Biochemist: The target is a protein containing the DNA-binding domain of a methylated-DNA-[protein]-cysteine S-methyltransferase. The site is an arginine-rich surface of helices and loops, and our minibinder has 66 residues.

Target sequence: MTDETRELIWRTVARIPPGQVATYGQVAREAGLGRRARMVGRALRSLPPGSDVPWHRVVNARGEISLPASGDSGQEQRRRLQAEGIVFSDGRIDLDRFRWQPSLDELLWGPPDP

Starting binder sequence: QSLEQLMEDLEGNVEFLMEDLMEAMEKFMNSEDTSEKALMETMEEMEYYVKNFFIDSEADIREFLQ

A model of the two together, with the target as the first chain:
């Protein structure tokens, strides 16, 4: 994975507002990378220390935190999401309620039709 | 999204998954801590990589079939 691709993923994730989440597959599509969800996961794990990129707003396609429960990062992700108003039910976030929906400007002419 | 593009994306995700698994195992094998606890943490990490691969792949396949 090139540095340019990694930075593109980081910039895409940076667009997710507080209180919203995106799936790895959604981030890949927004970055123009097709359905390469695993590429997104790898890019986020390579963030430099102290980065402001909101990696915590990216979850798997079931709305679950995709990090081991025994690790500090998974607990931190949950904490940050809850502080932003995200609600977990049985370990899952309701994506119908909390999924990021980029603006029409961000999608160029948006989804003007259903 | 053509079937060919879906298959290329899934293949790419398999390659990234294999890299994740190999890196996790290499980190454990090269560490000074080869305790039972460290092994279990490594296995849990690897299990999460595999789990998330299947969850996200299922979603991609379901979307393609719509």

Structural biologist: The binder's helix 1 lies along target residues R35 to R45, while helix 2 meets the loop from N60 to S70 and some of the same arginines. All structures and outcomes we discuss are computed predictions rather than measurements. Each design mutates the template, meaning the best binder so far, and replaces it only by ranking better.

Biochemist: What does N13Q do in helix 1?

Structural biologist: It ranks far worse. N13 hydrogen-bonds to the target backbone at R35, A37 and R38 and rests against R36 and R38. Glutamine keeps all of that except the R35 bond. I suspect its extra methylene fits poorly so close to the backbone.

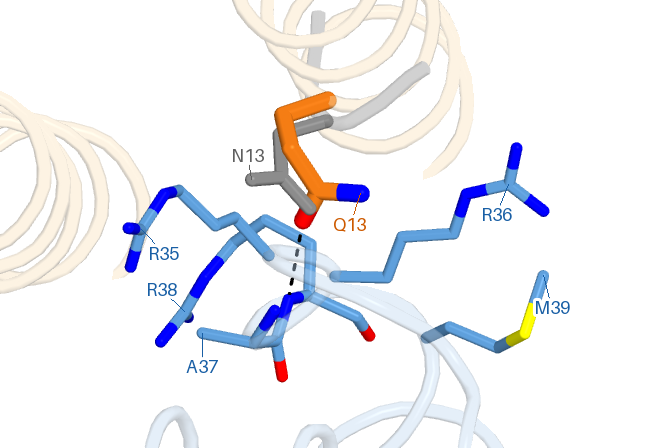
N13Q, with the old side chain gray, the new one orange and target residues R35 to M39 blue. Throughout, dashed lines are the polar contacts of just the one model drawn; the text counts only contacts that most of the models share.

Biochemist: And reversing a charge with E8K?

Structural biologist: The ranking is about the same. Neither side chain at this helix 1 position holds a lasting contact with the target, which probably explains the indifference.

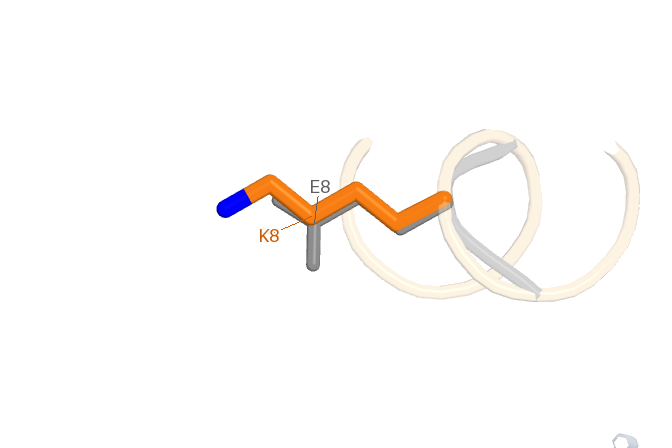
E8K, with no target residue near enough to draw.

Biochemist: How about D56E, in helix 2?

Structural biologist: It comes out behind in the prediction. D56 forms a salt bridge with target R38, touches A37 and hydrogen-bonds to the A61 backbone. Glutamate keeps the A37 and A61 contacts and reaches target N60 and the G25 backbone, but loses the bridge. Target R38 pairs with binder D20 instead and leaves binder F53, so the shorter acid may position that arginine better.

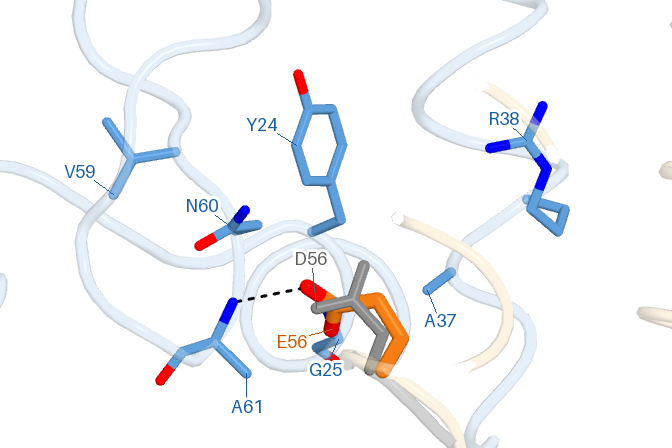
D56E among target residues including G25, A37, R38, N60 and A61.

Biochemist: Next door, what about I55Q?

Structural biologist: By the model, it is far less likely to bind. I55 lies against target loop residues N60, A61 and R62. The glutamine design has no reliable placement, so I can only infer that a flexible, polar side chain replaces that nonpolar packing poorly.

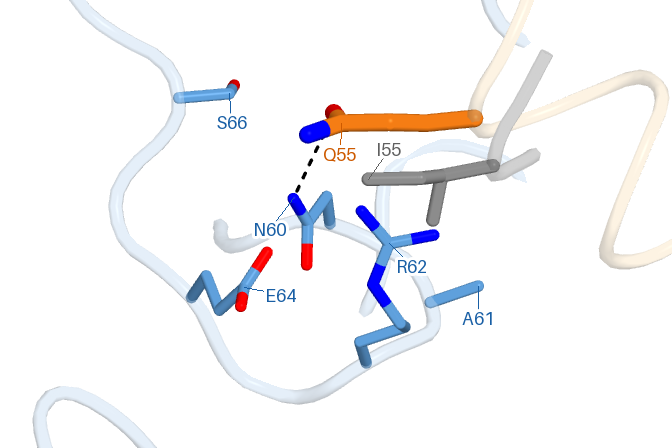
I55Q beside target N60, A61, R62, E64 and S66.

Biochemist: And a smaller side chain there, I55S?

Structural biologist: That also ranks far worse, again with an uncertain pose. Serine offers little surface to cover the loop. With both a long and a short polar residue falling behind, isoleucine's hydrophobic bulk seems to matter.

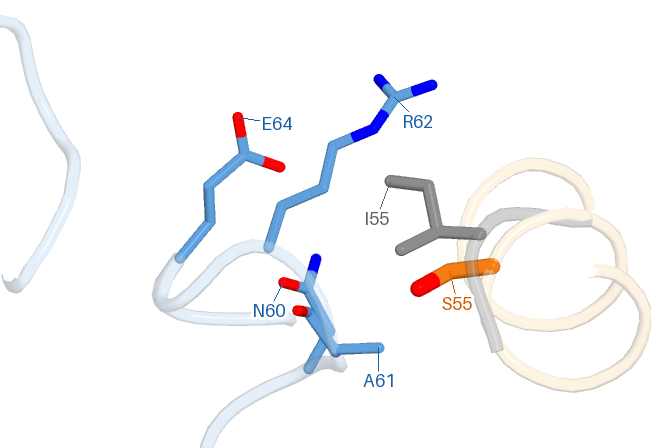
I55S laid onto the template's pose, near target N60, A61, R62 and E64.

Biochemist: Back in helix 1, what does N13D give?

Structural biologist: It ranks better and becomes the template. Aspartate still touches target R36 and R38 and bonds to the A37 and R38 backbone. Like glutamine, it loses the R35 bond, so that loss alone cannot explain N13Q. Elsewhere, binder Q1 gains contact with target R35 and binder D9 settles against target R36, while binder E58 loses its bridge to target R62. Aspartate probably suits this spot by keeping asparagine's size while bringing negative charge among arginines.

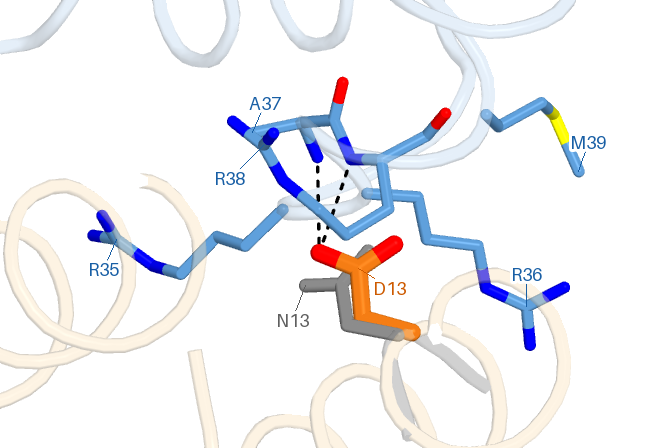
N13D next to target residues R35 to M39.

Biochemist: What happens with D13R and D60Q together?

Structural biologist: The design falls far behind in the prediction and cannot be placed with confidence. In the template, D13 holds the target backbone, and D60, in helix 2, bridges to target R29 and R35. Another arginine among those positive charges could be repelled, but this pair doesn't separate the mutations' effects.

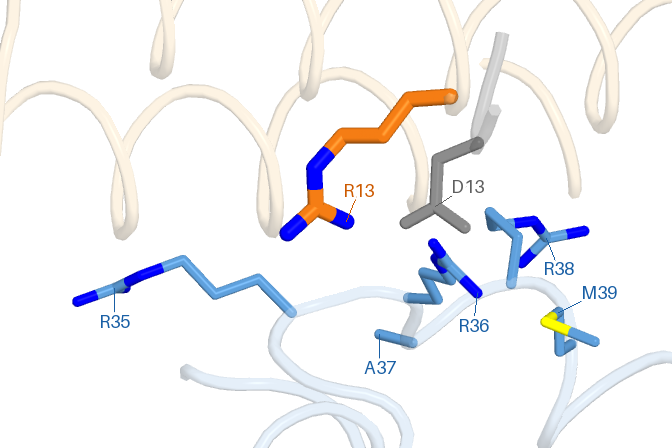
D13R with target residues R35 to M39.

Biochemist: And D60A by itself?

Structural biologist: It comes out ahead, so the template now carries N13D and D60A. Alanine gives up the bridges to target R29 and R35 but still rests against R35. Binder E58 regains its bridge to target R62, and binder E63 stops packing against target R35. These contacts don't clearly explain the gain, though exposed salt bridges often contribute little because water competes for both partners.

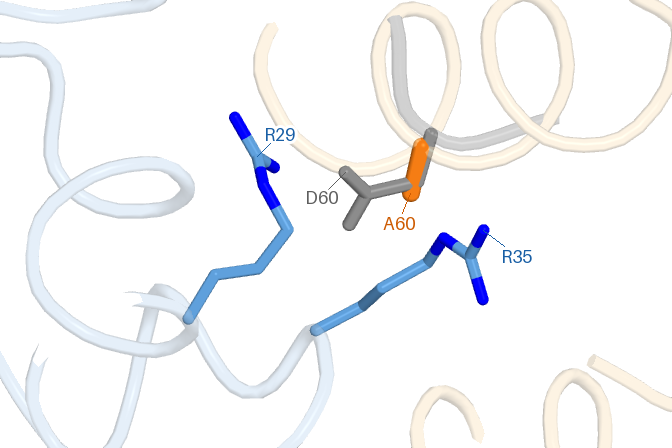
D60A near target R29 and R35.

Biochemist: How does F16M with N52K fare?

Structural biologist: It ranks far worse, and the binder adopts a different pose. F16, in helix 1, lies against target R38, M39 and R42, whereas methionine meets target Y24 and G41. N52, in helix 2, hydrogen-bonds to target N60 and the S66 backbone, whereas lysine pairs with target E64. Either mutation, or both, could drive the shift.

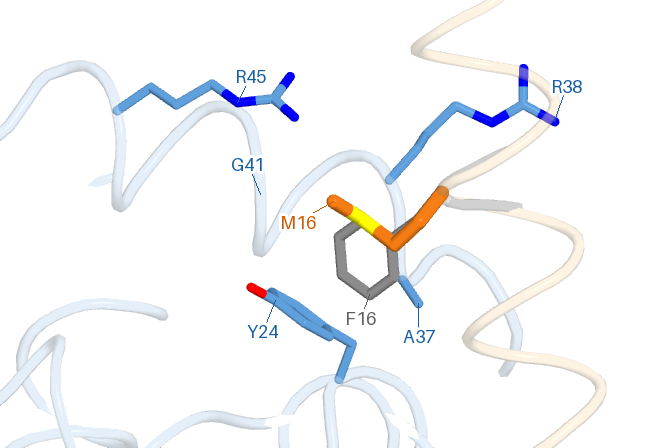
F16M, with the template laid onto this design's pose, near target Y24, A37, R38, G41 and R45.

Biochemist: What about A59L, in helix 2?

Structural biologist: The model makes it less likely to bind. Alanine only grazes target A61, while leucine sits against it. That added contact doesn't explain the drop; perhaps the larger side chain crowds the loop.

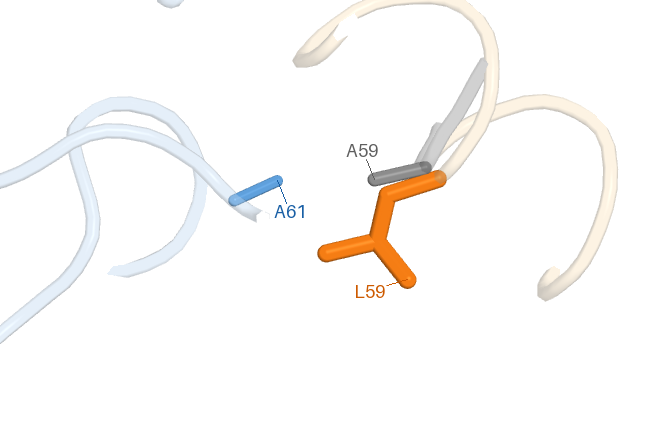
A59L beside target A61.

Biochemist: And K37E, in the same helix?

Structural biologist: It comes out roughly level with the template. Neither residue engages the target steadily, so extra negative charge seems to offer little this far from the interface.

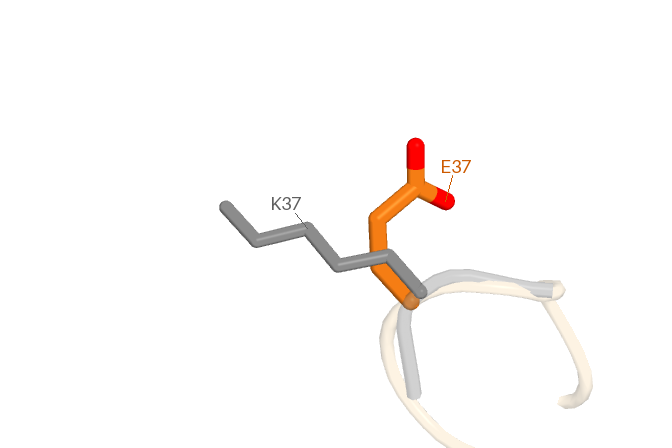
K37E, with no target residue within drawing range.

Biochemist: What does F64M do?

Structural biologist: The ranking hardly moves, and the template keeps F64. This phenylalanine, late in helix 2, just brushes target R35, and methionine makes no persistent contact. Binder D13 gains a bond to the target's M39 backbone, without evident benefit.

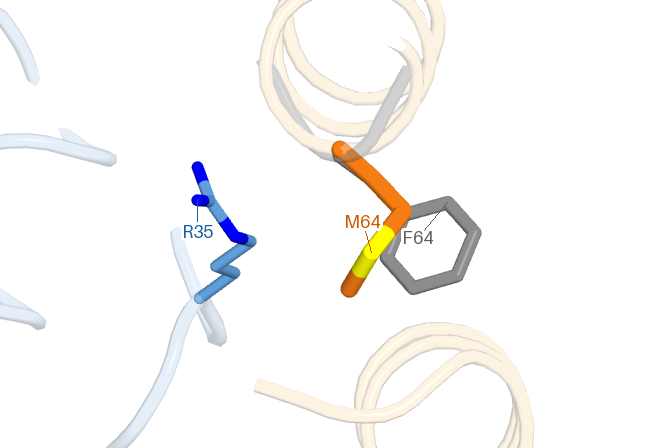
F64M near target R35.

Biochemist: How about D13W with E58L?

Structural biologist: That design is far less likely to bind, by the model, and has no dependable pose. It replaces both the aspartate that bonds to the target's A37 and R38 backbone and the helix 2 glutamate that pairs with target R62. Tryptophan may be too bulky, but I can't assign the drop to it alone.

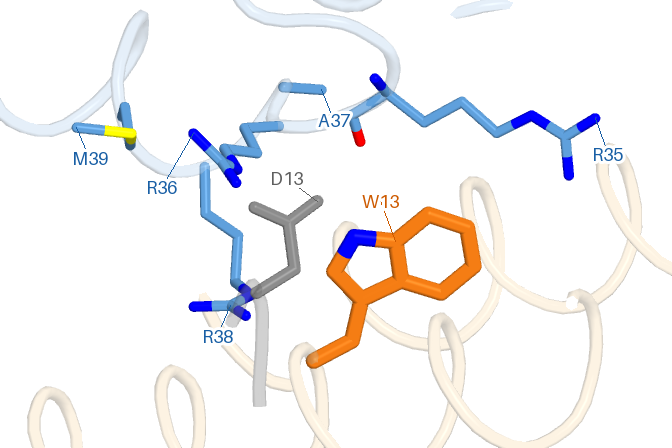
D13W alongside target residues R35 to M39.

Biochemist: And N52H with D56A?

Structural biologist: It ranks far worse, with no trustworthy placement to inspect. In the template, N52 bonds to target N60 and S66, while D56 links target R38 and the A61 backbone. Disturbing this polar network plausibly loosens helix 2 from the target, though each mutation's share is unknown.

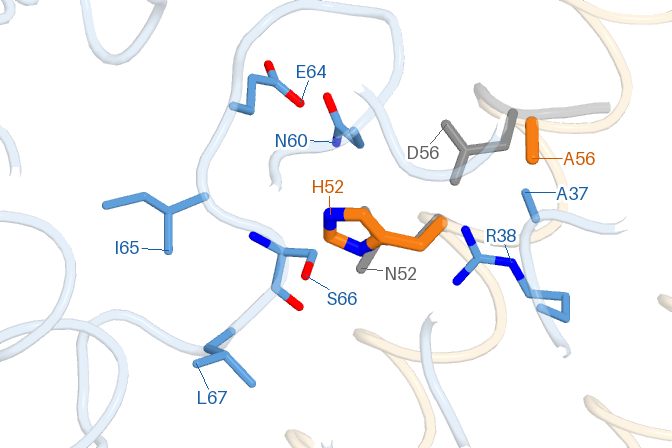
N52H and D56A laid onto the template's pose, with target residues including A37, R38, N60 and S66.

Biochemist: What about F16D with E19L, both in helix 1?

Structural biologist: The pair comes out ahead in the prediction, and both join the template. Like phenylalanine, D16 touches target R38 and R42, but it also bridges to R36 and hydrogen-bonds to the M39 backbone. L19 stays against target R42 without glutamate's salt bridge. Target R36 also trades its bridge with binder D9 for one with binder D13. The acids gathered around R36 offer a plausible explanation, but neither mutation is tested alone.

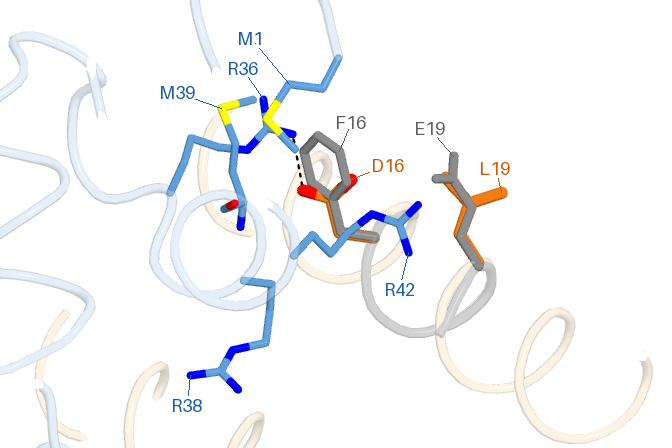
F16D and E19L with target M1, R36, R38, M39 and R42.

Biochemist: What if that acid is longer, with D16E?

Structural biologist: It ranks worse. Glutamate keeps the bridge to target R36 and adds one to R42, but touches M39 without bonding to its backbone. Binder A60 also loses a backbone hydrogen bond to target R35. As at binder position 56, aspartate's shorter reach seems to fit better.

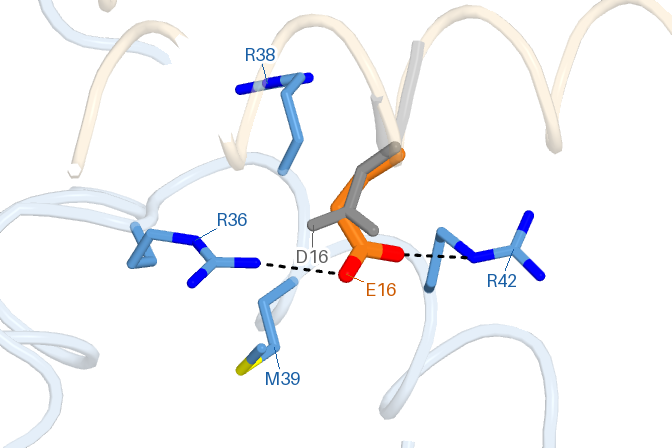
D16E amid target R36, R38, M39 and R42.

Biochemist: How does D9Y with Y48W do?

Structural biologist: It lands far behind the template. In helix 1, Y9 keeps aspartate's contacts with target R35 but loses R36. Binder D13 also leaves target R36 and bridges to R38, and binder D16 loses its bond to target M39. In helix 2, W48 covers target S66, L67 and P68 just as tyrosine does. The contact changes point toward helix 1, but they don't clear the tryptophan.

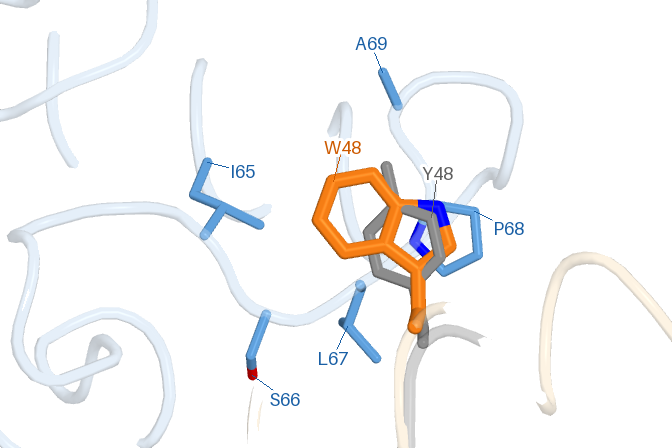
Y48W against target residues I65 to A69.

Biochemist: And D13I?

Structural biologist: It ranks far worse, and its pose is unresolved. Isoleucine's side chain can reproduce neither aspartate's bridge to target R36 nor its hydrogen bonds to the A37 and R38 backbone. That fits a position that appears to need a short, polar residue.

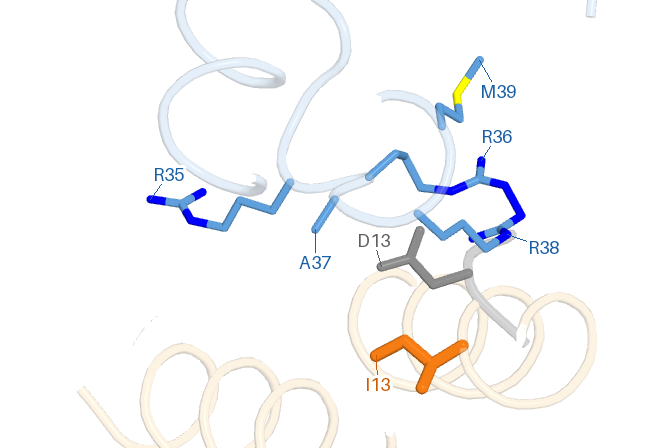
D13I facing target residues R35 to M39.

Biochemist: Which design is best overall?

Structural biologist: The one carrying N13D, F16D, E19L and D60A, which ranks far better than the starting binder in the prediction.

Its sequence is: QSLEQLMEDLEGDVEDLMLDLMEAMEKFMNSEDTSEKALMETMEEMEYYVKNFFIDSEAAIREFLQ

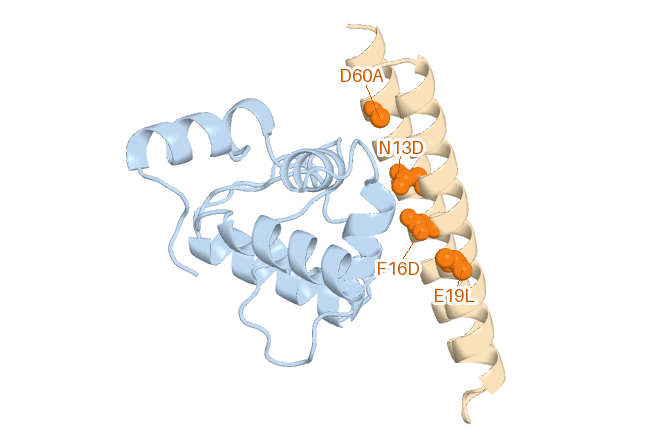
The whole final complex, with the target pale blue, the binder pale orange and side chains that differ from the start as orange spheres.

Biochemist: So what does this target want from a binder?

Structural biologist: The predictions favor short acids that meet both the target's arginines and its backbone, namely aspartates at binder positions 13, 16 and 56. They also favor hydrophobic packing from binder I55 against the target loop at N60 to R62.

The confidently modelled final interface has other supports, though no single mutation tests them. Binder D9 meets target R35 and R36, and binder D20, E23 and E63 pair with target arginines. Binder N52 hydrogen-bonds to the target loop, and the ring of binder Y48 covers target S66 to P68. Some salt bridges appear dispensable, since alanine is preferred to aspartate at binder position 60, and leucine is accommodated at 19 alongside D16.

In the binder, the predictions argue against longer or hydrophobic side chains at 13, glutamate at 16 or 56, polar replacements at 55 and leucine at 59. Charge reversals away from the interface, at 8 and 37, make little difference. They favor negative charge where it reaches the target, on a side chain of fitting length.